# Design review: a helical minibinder against a barstar domain

The target is a barstar (barnase inhibitor) domain-containing protein from Actinomycetes, and the sequence here may be just one domain of it. Its site, made of helices and loops, mixes aspartates and lysines with polar groups and hydrophobic side chains. The chemical problem is to cover the hydrophobic surface without stranding the charges beside it.

Target sequence: MIADLPEGESVAATTDRLRRDGRAVDLVPEAADKGELLDAFARALSLPAYFGHNLDALNDSLGDLHPGEPTTVVWLAGRIERDDPKLYGTVRQILEQSLPNDVDVLICHR

Starting binder, 91 residues: SPIDRAIDELDIALMLTRQEAKKLGMPELPREIKELARENTELMQRRQALGPRAGSPGAREEALRVIEKVSPEVERFQREVAERRAALAAQ

Predicted complex (target, then binder):
Amino acid sequence: MIADLPEGESVAATTDRLRRDGRAVDLVPEAADKGELLDAFARALSLPAYFGHNLDALNDSLGDLHPGEPTTVVWLAGRIERDDPKLYGTVRQILEQSLPNDVDVLICHR
Amino acid sequence: SPIDRAIDELDIALMLTRQEAKKLGMPELPREIKELARENTELMQRRQALGPRAGSPGAREEALRVIEKVSPEVERFQREVAERRAALAAQ
């Protein structure tokens, strides 16, 4: 599932609440460009070393995820959304179509 | 840069075209697209490693040569997918 962090809610408070509710919480920090964004998602999702570092590989990798526990990825997307809205939209679409049921993404638009 | 924007557009086009080829049940095209995507990714990674030097005349010339090789193949893949989609819709 993909959702947007409501205006006025802090990332820290939301992260604490999700962890109290029993979810693993991982962070995709602000990224300056596609390469950094792909690296950040690879780390947050523990993608393997052979990860192809392109959008096609991200899409394939999401279909293969099996984290073993309910997981929320908090994506700080504000910079990419402002600087490269087409990239932002494409990654959002990939997440919408390919996330497994036990992985949620919460987008912070800052 | 315009060069890096072109490489990024190819990355998106390769992903979307491969998705559609798989959805349409095309037997060989998804593999061909994945192989070309690897080549475009290697260019992206080489340019990232160069940092500011990616703007040098030599680095730009090398990137343009790769783009000129890759772009016509992406266009061909897009045409093949569009033709397959149209053929199925006509049934």

All structures and binding changes described here are computational predictions, not measurements. Each step mutates the binder and is compared with the incumbent, the best design up to that point.

## 1. Asp8Glu

Predicted binding for the Asp8Glu variant is weaker than for the incumbent, here the starting design. In the binder's first helix, Asp8 forms a salt bridge with target Lys34 while lying near the like charge of target Asp84. Glutamate keeps the charge and adds a methylene, which may spoil that placement. The variant has no reliable pose, so this explanation is tentative, and Asp8 stays.

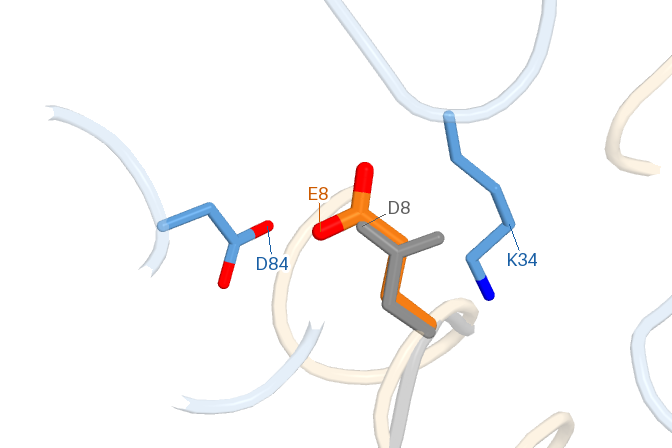
Asp8Glu laid onto the earlier design's pose near target Lys34 and Asp84, with the old side chain gray, the new one orange and target residues blue. Only one of the repeated predictions is pictured each time, with dashes for its possible hydrogen bonds; the discussion ignores those that don't recur across predictions.

## 2. Gln48Arg

Modelled binding with Gln48Arg improves greatly. Gln48, in the second helix, only grazes target Gly35 and Asp39. Arginine packs against Gly35 and forms a salt bridge with Asp39, so its reach and positive charge appear to recruit an underused acid. In the first helix, Asp11 gains packing on target Lys34 and Asn54, and Ile12 on target Thr90. This variant becomes the incumbent.

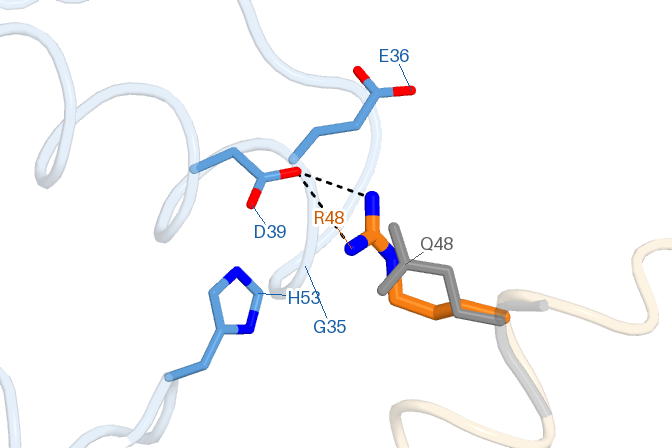
Gln48Arg with target Gly35, Glu36, Asp39 and His53.

## 3. Met15Ala

Were the binder to take on Met15Ala, the expected result would be a loss of binding. Met15, in the first helix, lies against target Leu55, Asp56 and Ile94. Alanine still touches Leu55 and Asp56 but cannot reach Ile94, probably leaving hydrophobic surface uncovered. Binder Leu16 and Gln19 pick up contacts, while Asp8 and Asp11 lose packing on target Lys34. Met15 is retained.

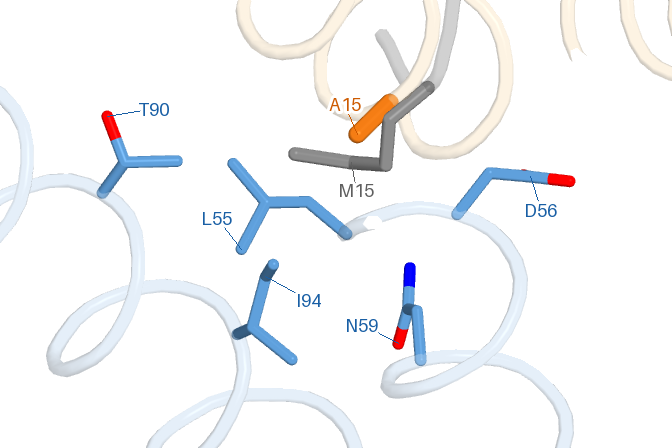
Met15Ala with target Leu55, Asp56, Asn59, Thr90 and Ile94.

## 4. Glu9Tyr and Gln19Val

As far as predicted binding goes, Glu9Tyr with Gln19Val is strongly detrimental. Both sit in the first helix. Glu9 forms a salt bridge with target Lys86, which neutral tyrosine merely brushes. Gln19 hydrogen-bonds to target Gln97, whereas valine has no polar group and only skims target Asn59. Binder Asp11 also loses packing. Either mutation could be responsible, and neither is kept.

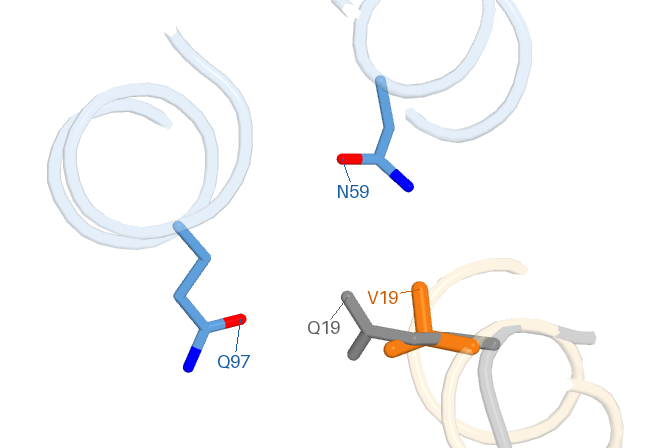
Gln19Val with target Asn59 and Gln97.

## 5. Lys22Leu

The Lys22Leu variant is predicted to bind less well than the incumbent. Lys22, further along the first helix, forms a salt bridge with target Asp60. Leucine makes no stable contact, and the hydrogen bond from binder Gln19 to target Gln97 disappears too. A hydrocarbon seems a poor partner for this acidic stretch, and Lys22 stays.

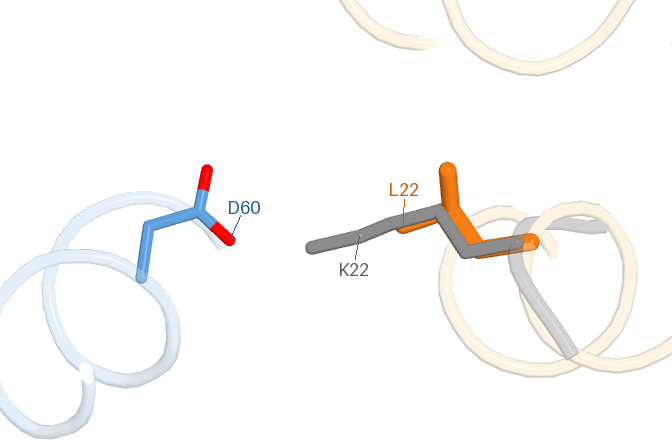
Lys22Leu with target Asp60.

## 6. Met15His

Computed binding with Met15His improves. Histidine preserves methionine's packing on target Leu55, Asp56 and Ile94, extends it to Asn59, and hydrogen-bonds to Asp56. The ring plausibly suits this boundary between hydrophobic and polar surface because it offers both bulk and a hydrogen-bonding nitrogen. His15 joins Arg48 in the new incumbent.

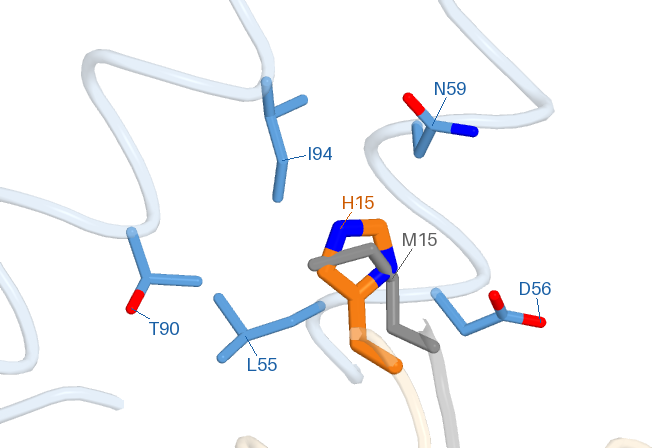
Met15His with target Leu55, Asp56, Asn59, Thr90 and Ile94.

## 7. Leu16Ile and Gln45Gly

Adopting Leu16Ile and Gln45Gly would bring a large predicted loss of binding. In the first helix, Leu16 grazes target Gln93, and isoleucine grazes target Thr90 instead. In the second, Gln45 packs on target His53, a contact glycine cannot keep. Binder Thr41 also leaves His53, and Arg48 loses its packing on target Gly35. Glycine may loosen the second helix, but the mutations are not tested separately. Both are dropped.

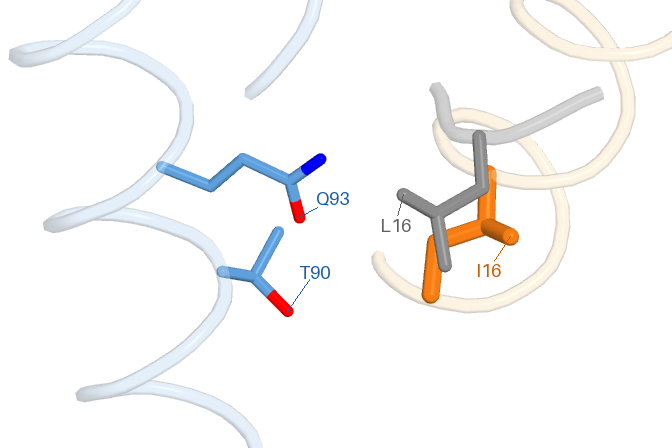
Leu16Ile with target Thr90 and Gln93.

## 8. Gln19His

For modelled binding, Gln19His is detrimental. In this incumbent, Gln19 only lightly touches target Asp56, Asn59 and Gln97, and histidine is similarly distant from target Gln93 and Gln97. The clearer change is a helical turn away, where binder His15 loses its hydrogen bond to Asp56. The cost may therefore be indirect. Gln19 stays.

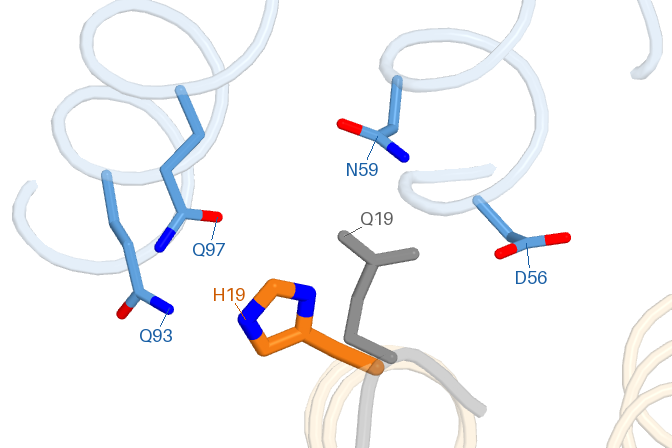
Gln19His with target Asp56, Asn59, Gln93 and Gln97.

## 9. Asp8Glu

Predicted binding for Asp8Glu, now on the binder carrying His15 and Arg48, is lower than for the incumbent. Glutamate packs on target Lys34 and Leu87 but loses aspartate's salt bridge to Lys34, while remaining close to target Asp84. The longer side chain apparently keeps the repulsion and gives up the attraction, which would also fit step 1. Asp8 is retained.

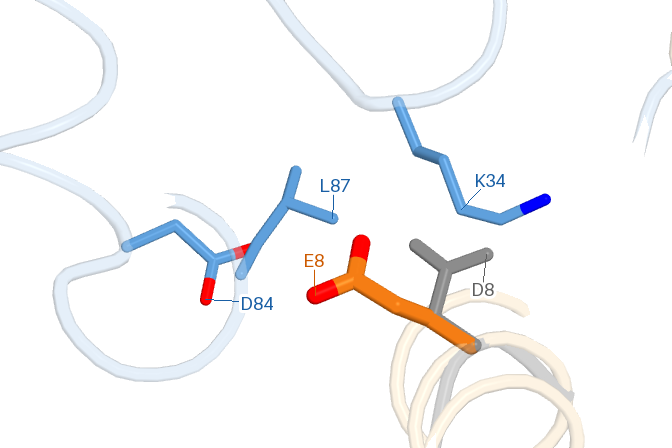
Asp8Glu with target Lys34, Asp84 and Leu87.

## 10. Leu16Arg and Arg18His

Expected binding with Leu16Arg and Arg18His worsens. Where Leu16 hardly engages the target, arginine packs on target Lys86 and hydrogen-bonds to Thr90. Arg18, also in the first helix, has salt bridges with target Asp56 and Asp60, while the shorter, mostly neutral histidine only packs and hydrogen-bonds with Asp56. Lost charge pairing is a plausible cause, though placing arginine beside a lysine could also hurt. The pair is discarded.

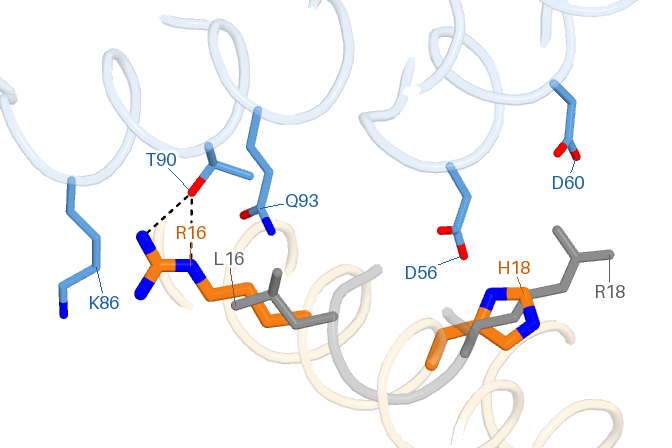
Arg18His and Leu16Arg with target Asp56, Asp60, Lys86, Thr90 and Gln93.

## 11. Arg48Gly

Were the binder to take on Arg48Gly, predicted binding would fall sharply. The packing on target Gly35 and the salt bridge with Asp39 both vanish, and binder Gln45 comes off target His53. Glycine may also destabilize the helix, but together with step 2 this points to a real contribution from the arginine side chain in the model. Arg48 stays.

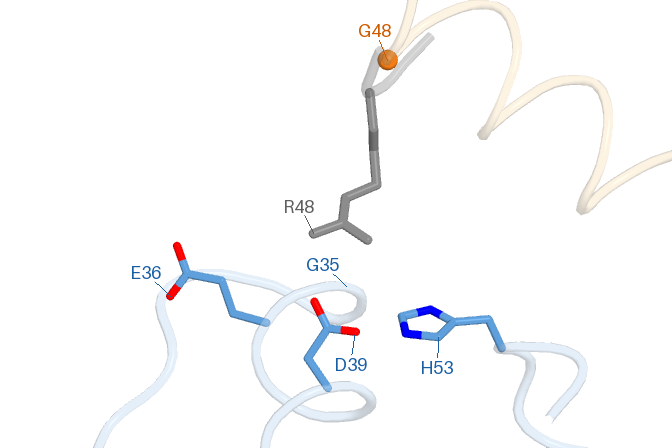
Arg48Gly with target Gly35, Glu36, Asp39 and His53.

## 12. Glu9Asp and Ala37Ile

As far as computed binding goes, Glu9Asp with Ala37Ile is beneficial. Glu9 has no steady contact in this incumbent, and aspartate only brushes target Lys86. In the second helix, Ala37 scarcely reaches target Asn54, whereas isoleucine packs on both Asn54 and Asp56. Binder Arg18 loses packing on Asp56, and Thr41 on target His53. Better filling at position 37 is a plausible explanation, but neither mutation is tested alone. Both enter the new incumbent.

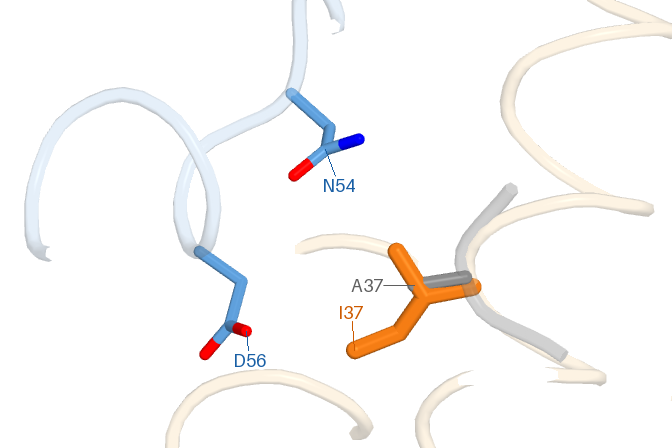
Ala37Ile with target Asn54 and Asp56.

## 13. His15Ala and Arg48Gln

The variant with His15Ala and Arg48Gln is predicted to bind more weakly than the incumbent. Alanine keeps packing on target Leu55 and Asp56 but gives up Asn59, Ile94 and the hydrogen bond to Asp56. Glutamine loses the salt bridge to target Asp39 and only grazes Gly35. Binder Leu16 and Arg18 gain packing, while Gln19 and Ile37 lose contacts. The outcome agrees with steps 2, 3 and 6, though the loss cannot be apportioned. Neither mutation is kept.

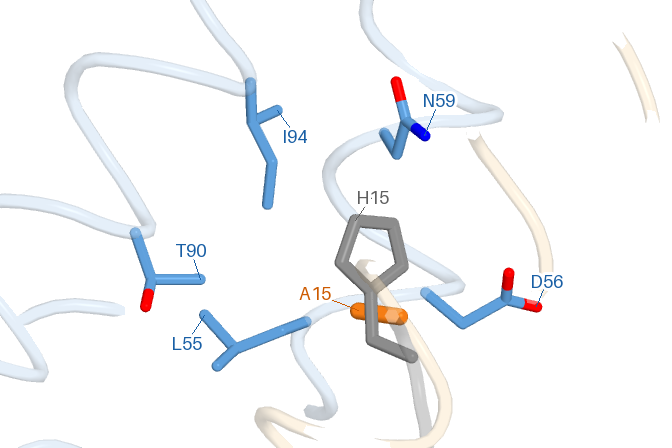
His15Ala with target Leu55, Asp56, Asn59, Thr90 and Ile94.

## 14. Ile12Gln

Modelled binding with Ile12Gln worsens greatly. Ile12, in the first helix, nestles against target Leu55, Lys86, Leu87 and Thr90. Glutamine adds hydrogen bonds to Thr90 and the Lys86 backbone but loses Leu87, and binder Asp11 stops packing on target Lys34 and Leu55. The new bonds probably cannot repay the cost of burying an amide on a largely hydrophobic patch. Ile12 stays.

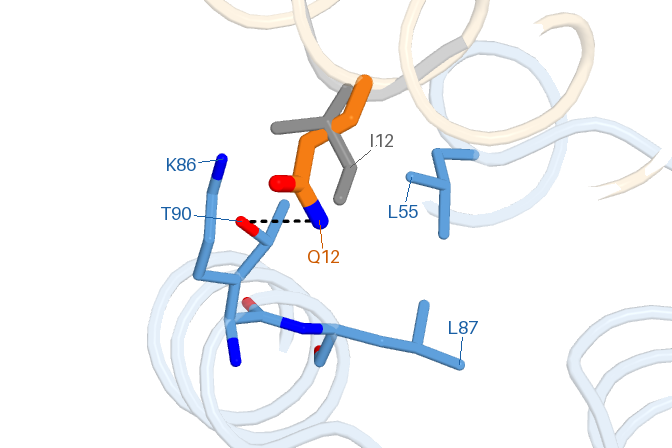
Ile12Gln with target Leu55, Lys86, Leu87 and Thr90.

## 15. Asp11Gly

Taking on Asp11Gly would mean a large predicted loss of binding. From the first helix, Asp11 packs on target Lys34, Asn54 and Leu55, forms a salt bridge with Lys34, and hydrogen-bonds to the Leu55 backbone. Glycine removes the side chain responsible and favors helices less. With no dependable pose for the variant, these causes remain inferences. Asp11 is retained.

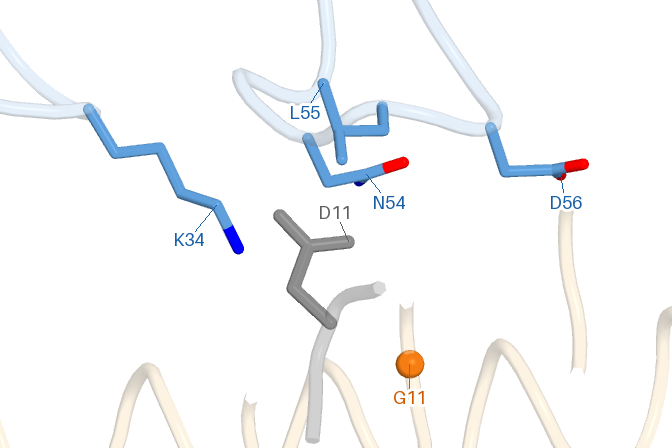
Asp11Gly with target Lys34, Asn54, Leu55 and Asp56.

## 16. Asp9Gln and Ile12Met

For predicted binding, Asp9Gln with Ile12Met is detrimental. Position 9 goes from a glancing contact with target Lys86 to no steady contact. Methionine touches the same target residues as isoleucine, namely Leu55, Lys86, Leu87 and Thr90, but the pose shifts. The contacts do not explain the loss, although a poorer fit of the unbranched chain or the missing negative charge could contribute. The incumbent stands.

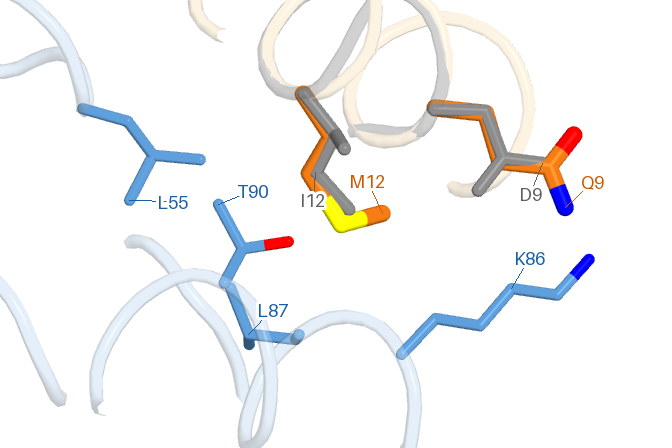
Ile12Met and Asp9Gln with target Leu55, Lys86, Leu87 and Thr90.

## 17. Gln19Asn

Computed binding for the Gln19Asn variant is far weaker than for the incumbent, in which Gln19 now hydrogen-bonds to target Asp56. Asparagine offers the same amide on a shorter, less helix-friendly side chain and may fall short of its partner. No trustworthy pose emerges, so the reason is uncertain. Gln19 stays.

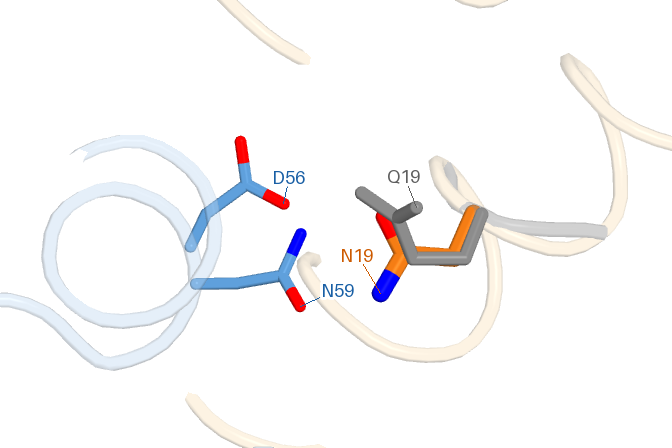
Gln19Asn laid onto the earlier design's pose, with target Asp56 and Asn59.

## The resulting design

The best design comes from step 12 and carries Glu9Asp, Met15His, Ala37Ile and Gln48Arg. It is predicted to bind far better than the start, and its interface is modelled with confidence.

Final binder: SPIDRAIDDLDIALHLTRQEAKKLGMPELPREIKELIRENTELMQRRRALGPRAGSPGAREEALRVIEKVSPEVERFQREVAERRAALAAQ

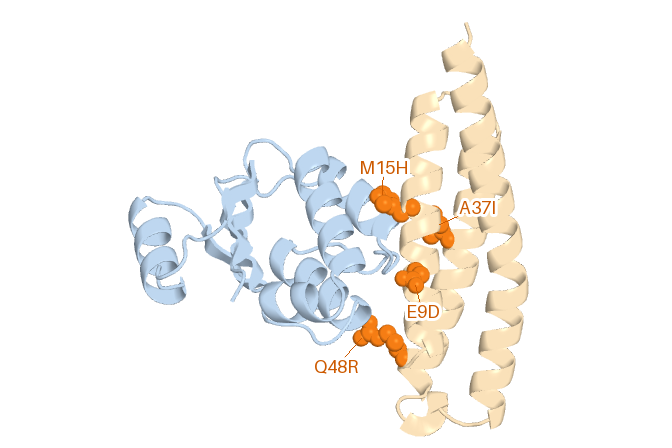
The whole final complex, with the target pale blue, the binder pale orange and side chains that differ from the start as orange spheres.

## What this target wants

The predictions favor a compact hydrophobic contact ringed by well-placed charges. On the binder's first helix, Ile12 covers the patch around target Leu55 and Leu87. Position 15 does best with enough bulk to reach target Ile94 and a polar group for Asp56, as histidine provides. Aspartates at 8 and 11 pair with target Lys34, and Asp11 also engages the Leu55 backbone.

Target Asp56 and Asp60 favor positive charges and hydrogen-bond donors. Arg18 pairs with both, and glutamine at 19 outperforms the alternatives tried. Lys22 is preferred to leucine, although its salt bridge is not among the final design's contacts.

On the second helix, the predictions strongly favor arginine at 48, opposite target Asp39. Thr41 and Ile37 engage target Asn54, though the benefit of Ile37 is seen only together with Asp9.

The results argue against glycine at contact positions, an amide at 12, alanine at 15, and changes in side-chain length at 8 or 19, even when the functional group is preserved.